# Reading a minibinder interface on Contactin-1

Human Contactin-1 is a cell adhesion protein of the nervous system, and the target here is one of its fibronectin type-III domains. The site spans strands and neighbouring loops, with nonpolar side chains alongside acidic ones.

Target sequence: APSDVGGGGGRNRELTITWAPLSREYHYGNNFGYIVAFKPFDGEEWKKVTVTNPDTGRYVHKDETMSPSTAFQVKVKAFNNKGDGPYSLVAVINSAQD

The starting binder, a helical miniprotein of 90 residues: SLLVRRTKREVIRIIKRGIREVRAEHKKARAKGDKAEFERAASRIVADVLEALRKERKKVKKPKERAEVLRFIRRLAQGMIRIANILDAQ

Predicted starting complex, target first:
């Protein structure tokens, strides 16, 4: 599982999610990436996005309907040709202030 | 308000129970040398705590009070999650 999952800050209607990228030994072939799951702190449904750049430890979700300074639950897992790793522990972060 | 105070007390109780459970699972996992077991157990416990806290916040109806309770919940939940992550790194 990726470590140091966190985030926050940024500009206008953004949710910035960060994690410590796994080292190259976990990449195993050309099909490595991360699945980033997030939802509003009090929401029920996880939204998932796939991040395929293996060297990036950052995802910015932009949504014009997003409330500023809103708490989100976030978690990240890695995947490769052998399958999905486990999700990290959930982190609580805020969307950008304005 | 009395409702907000009562809600905050219950949030504290839920968080304290969650921290105790995470620590107990860490101790058990260390005895077995099974880090993956701790990670699964801690994830389940954190998820259960967050859901219980969401339900507690639903009891507060006034928007300003709901926002106050959410800020309180976030602060305590972040503390519990930090403890879990520190234990996971060991």
């Amino acid at each position: 599982a990726p470590s140091d999952v966190g985030g926050g800050g940024g500009r206008n209607r953004e949710l910035t999610i960060t994690w410590a990228p796994l080292s190259r030994e976990y990449h195993y072939g050309n099909n490595f990436g991360y699945i980033v799951a997030f939802k509003p702190f009090d929401g029920e449904e996880w939204k998932k996005v796939t991040v395929t750049n293996p060297d990036t430890g950052r995802y910015v979700h932009k949504d014009e309907t997003m409330s500023p300074s809103t708490a989100f639950q976030v978690k990240v897992k890695a995947f490769n040709n052998k399958g999905d790793g486990p999700y990290s522990l959930v982190a609580v972060i805020n969307s950008a202030q304005d | 308000s009395l409702l907000v105070r009562r809600t905050k007390r219950e949030v504290i109780r839920i968080i304290k129970r969650g921290i105790r459970e995470v620590r107990a699972e860490h101790k058990k996992a260390r005895a077995k040398g099974d880090k993956a077991e701790f990670e699964r157990a801690a994830s389940r416990i954190v998820a259960d705590v967050l859901e219980a806290l969401r339900k507690e916040r639903k009891k507060v109806k006034k928007p300003k009070e709901r926002a106050e309770v959410l800020r309180f919940i976030r602060r305590l939940a972040q503390g519990m999650i930090r403890i879990a992550n520190i234990l996971d790194a060991q």

At the start, the binder's second helix sets L50 against target F41 and Q73, while its R54 and R57 form salt bridges with target E44 and D42, respectively. Its third helix lies across target F41, A71, V90 and V92.

All structures and rankings here come from computed predictions, with no affinity measured. Each design makes one replacement in the parent, the best binder so far.

## 1. L70Y

L70Y, in the third helix, leaves predicted binding essentially unchanged. Tyrosine keeps leucine's contact with target F41 and adds a hydrogen bond to the backbone of target A71, while binder N85 meets target L89. The extra contacts bring no clear advantage, and leucine stays.

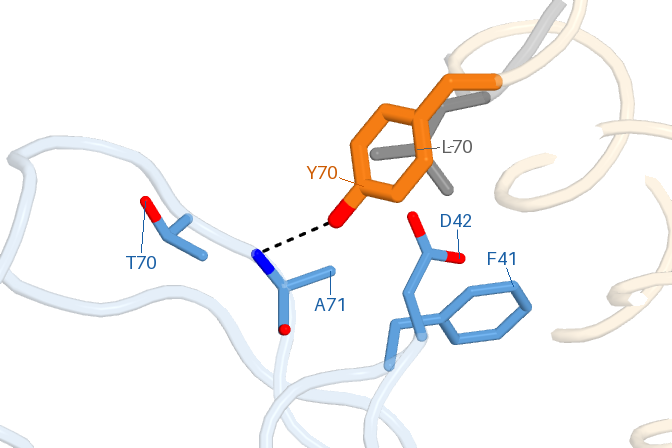
L70Y, with the old side chain in gray, the new one in orange, and target F41, D42, T70 and A71 in blue. Throughout, dashed lines are the polar contacts of just the one model drawn; only those that persist from model to model count as bonds in the text.

## 2. L50N

L50N, in the second helix, makes a poorer predicted binder. Leucine rests against target F41 and Q73, but with asparagine the binder cannot be placed reliably. A shorter, polar side chain probably fails to supply the same packing.

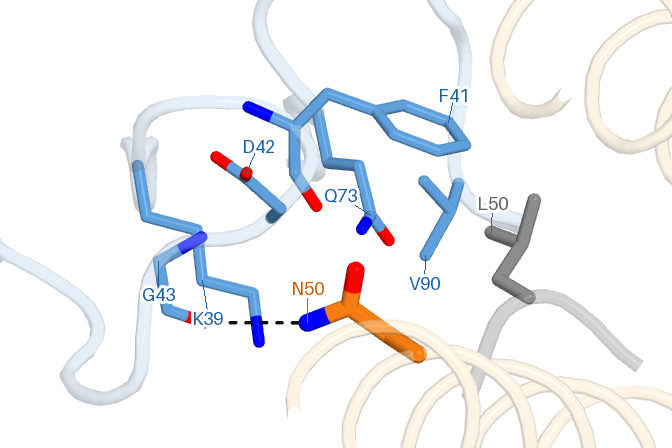
L50N near target F41, Q73 and V90.

## 3. R57Y

R57Y, also in the second helix, is predicted to be tolerated. The salt bridge to target D42 gives way to tyrosine packing against that residue, and binder R74 adds packing against target N94. This charge pair appears replaceable, but without a gain the parent keeps arginine.

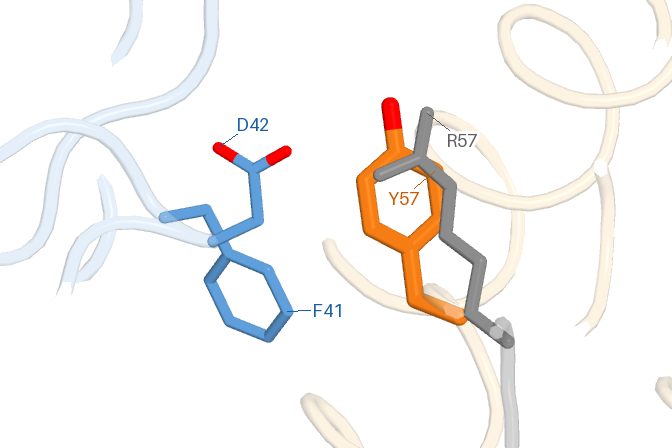
R57Y beside target F41 and D42.

## 4. L50S

With L50S, predicted affinity is lower. As with asparagine, no dependable arrangement of the complex emerges. Serine is presumably too small and polar to take leucine's place against target F41 and Q73.

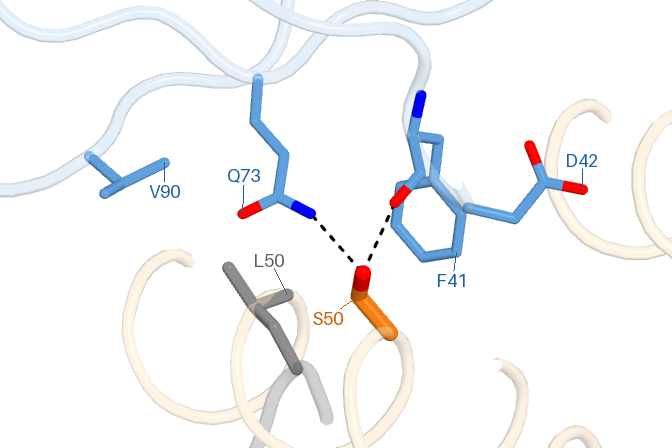
L50S with target F41, D42, Q73 and V90.

## 5. A31K

A31K ranks about level with the parent. Neither alanine nor lysine makes lasting contact with the target from this first-helix position, which may be why the added charge matters little. Alanine is retained.

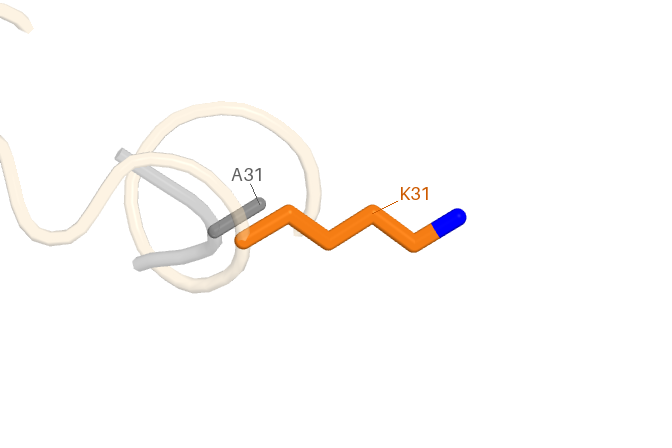
A31K, with no target residue close enough to show.

## 6. R74T

R74T, in the third helix, is a far better predicted binder. Arginine lies against target A71 and V92 and hydrogen-bonds to target N94; threonine keeps only the V92 packing.

The contacts alone do not explain so large a gain. Perhaps compact threonine, with its methyl group, suits the valine surface without the cost of confining a long, charged side chain. This design becomes the parent.

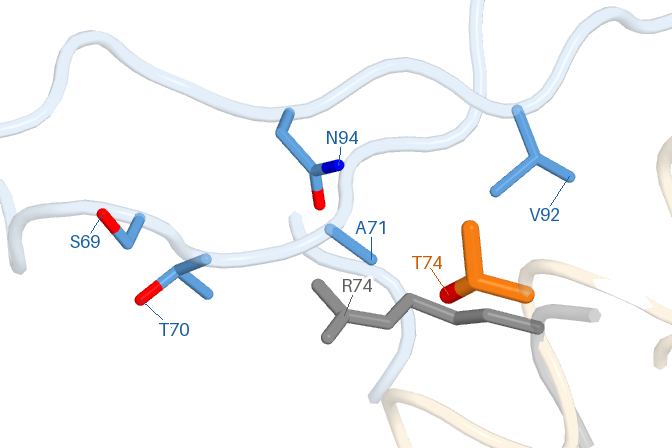
R74T near target A71, V92 and N94.

## 7. I15V

Predicted binding holds about steady with I15V. Trimming a carbon from this first-helix side chain seems to matter little, as neither version consistently reaches the target. The replacement is not carried forward.

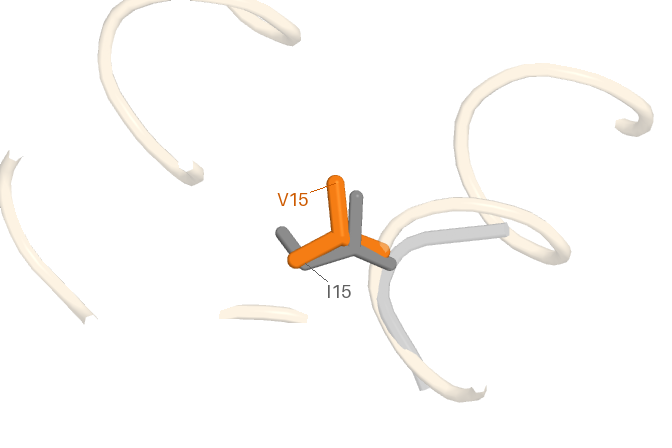
I15V, with no target residue nearby.

## 8. A77L

A77L, in the third helix, ranks worse. Alanine only grazes target V92, whereas leucine presses against it, and binder R54 loses its packing against target D42. The added bulk may shift how the helices sit, so a local contact could carry a cost elsewhere.

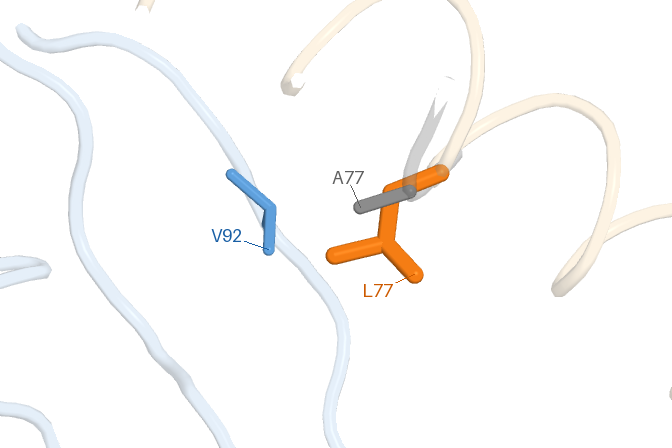
A77L beside target V92.

## 9. D48E

D48E is predicted to be neutral. Glutamate lengthens this second-helix side chain and preserves its charge, but neither acid has a regular partner on the target. Aspartate remains.

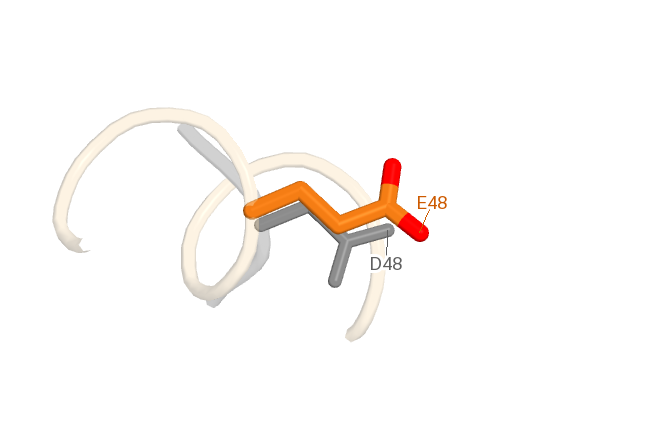
D48E, with no target residue within drawing range.

## 10. Q78W

Q78W reduces predicted binding. From the third helix, glutamine hydrogen-bonds to the backbone of target V92, a residue that tryptophan merely brushes. Binder L50 picks up packing against that same valine, apparently too little to offset trading a well-placed amide for a bulky ring.

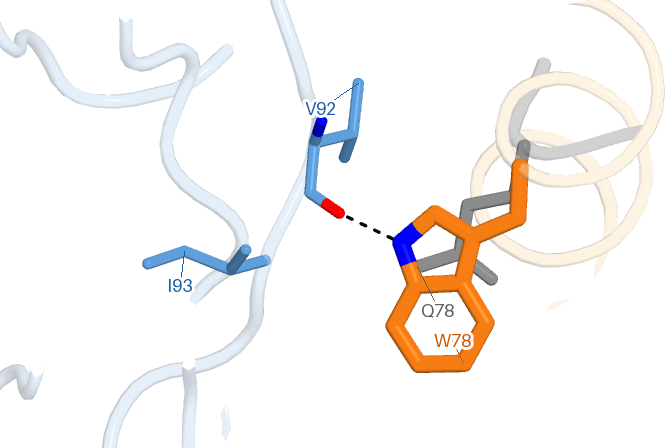
Q78W near target V92 and I93.

## 11. D88V

Predicted affinity is higher with D88V, near the end of the third helix. Aspartate has no persistent target contact, while valine settles against target L89. A nonpolar side chain is plausibly a better neighbour for leucine than a carboxylate is. The new parent carries both R74T and D88V.

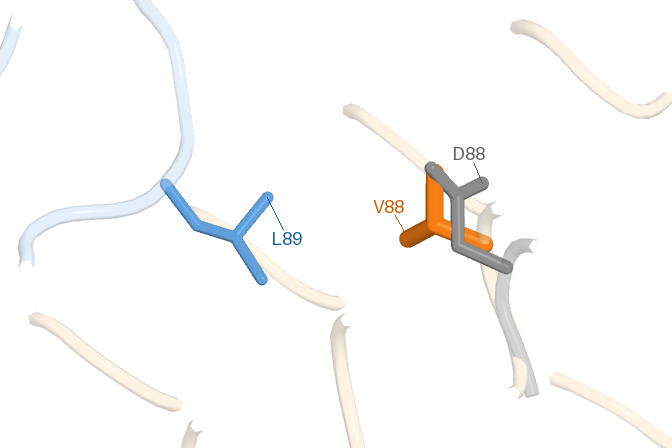
D88V beside target L89.

## 12. L50Q

L50Q ranks far worse. In this parent, L50 nestles against target Q73, V90 and V92. Glutamine still touches V90 and hydrogen-bonds to its backbone and to Q73, but the V92 contact disappears, as does binder V88's packing against target L89.

The new hydrogen bonds probably cannot repay the lost packing and the cost of taking an amide out of water. Together with asparagine and serine, this suggests a need for nonpolar character beyond size alone.

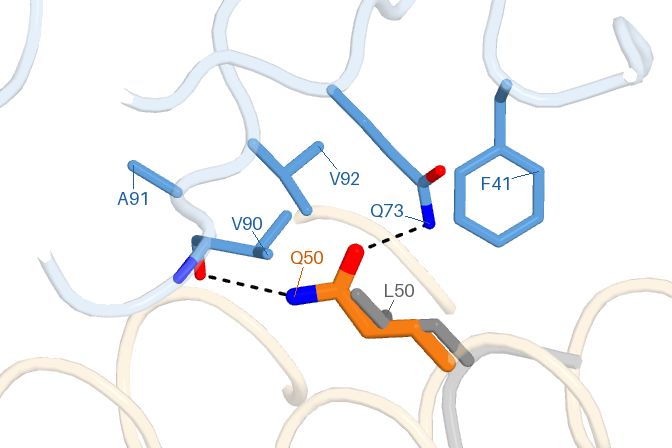
L50Q among target F41, Q73, V90 and V92.

## 13. L70K

L70K is predicted to be severely damaging. Leucine covers target F41 and A71, while lysine only skims target T70 and A71. Binder L50 gains contact with target F41, but binder T74 loses its contact with target V92. Since tyrosine is tolerated in the starting binder, the likely requirement here is a broad nonpolar surface against the phenylalanine ring.

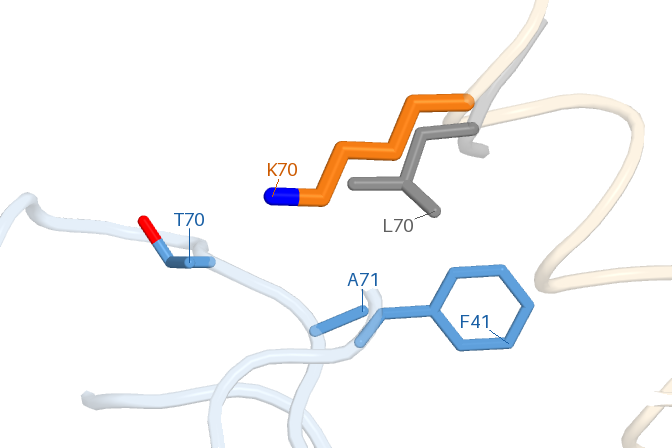
L70K near target F41, T70 and A71.

## 14. N85W

N85W, in the third helix, gives a poorer predicted binder. Asparagine scarcely reaches target L89; tryptophan spreads over target S3, D4 and L89. Meanwhile, binder V88 loses its contact with that leucine, suggesting that the large ring displaces a more useful interaction.

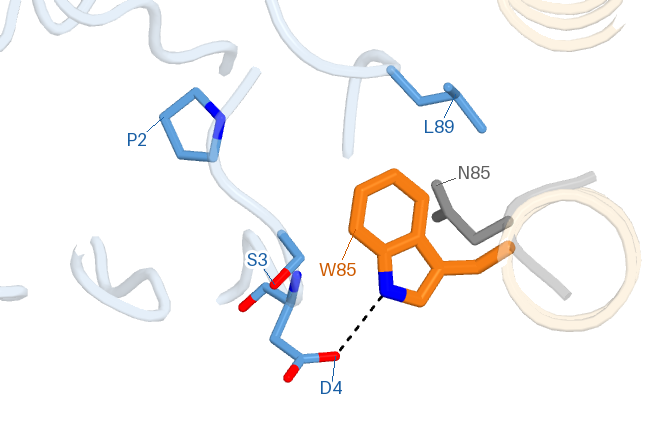
N85W with target P2, S3, D4 and L89.

## 15. A84L

Predicted binding is sharply reduced by A84L, also in the third helix. Alanine's glancing contact with target L89 becomes fuller packing with leucine, which does not account for the drop. Crowding is one possibility, and the parent keeps alanine.

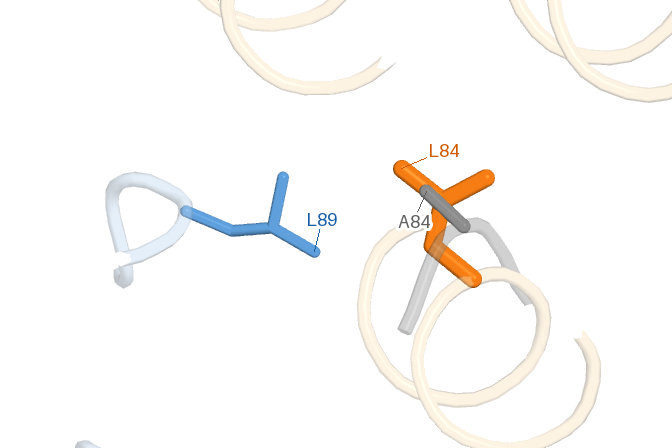
A84L beside target L89.

## 16. A47D

A47D, in the second helix, is predicted to be advantageous. Alanine makes no sustained target contact, and aspartate only lightly touches target V90, so the contacts offer no clear reason for the gain. The replacement is kept.

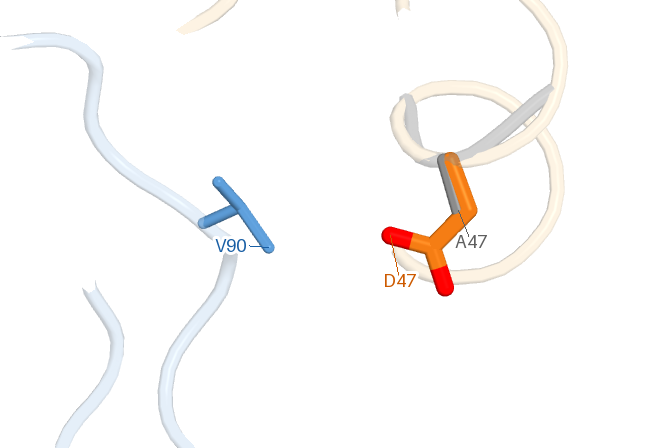
A47D near target V90.

## What the predictions favor

The best design overall combines A47D, R74T and D88V. It ranks far better than the start, and its interface is predicted with confidence.

Final sequence: SLLVRRTKREVIRIIKRGIREVRAEHKKARAKGDKAEFERAASRIVDDVLEALRKERKKVKKPKERAEVLRFITRLAQGMIRIANILVAQ

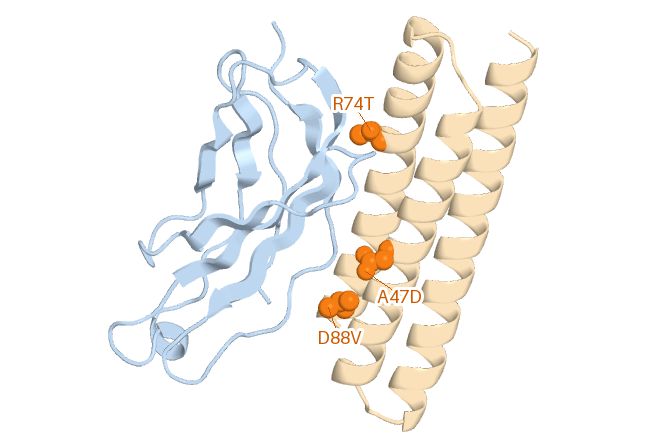
The final complex, with the target in pale blue, the binder in pale orange and side chains that differ from the start as orange spheres.

The predictions favor a nonpolar centre: binder L50 against target Q73, V90 and V92, binder L70 and I73 against target F41, and binder I81 against target V90. Compact threonine is strongly preferred to arginine at binder position 74, beside target V92. Around this centre, binder Q78 hydrogen-bonds to the target backbone, and binder R54 and R57 pair with target E44 and D42, although tyrosine is tolerated in place of R57.

Valine at binder position 88 and aspartate at 47 are also favored, though neither is among the final complex's firm contacts.

The replacements to avoid in the binder are polar side chains at 50, lysine at 70, tryptophan at 78 or 85, and leucine in place of the alanines at 77 and 84. Several of these add contacts yet lower predicted affinity, so the modelled site seems to reward a close fit more than extra bulk.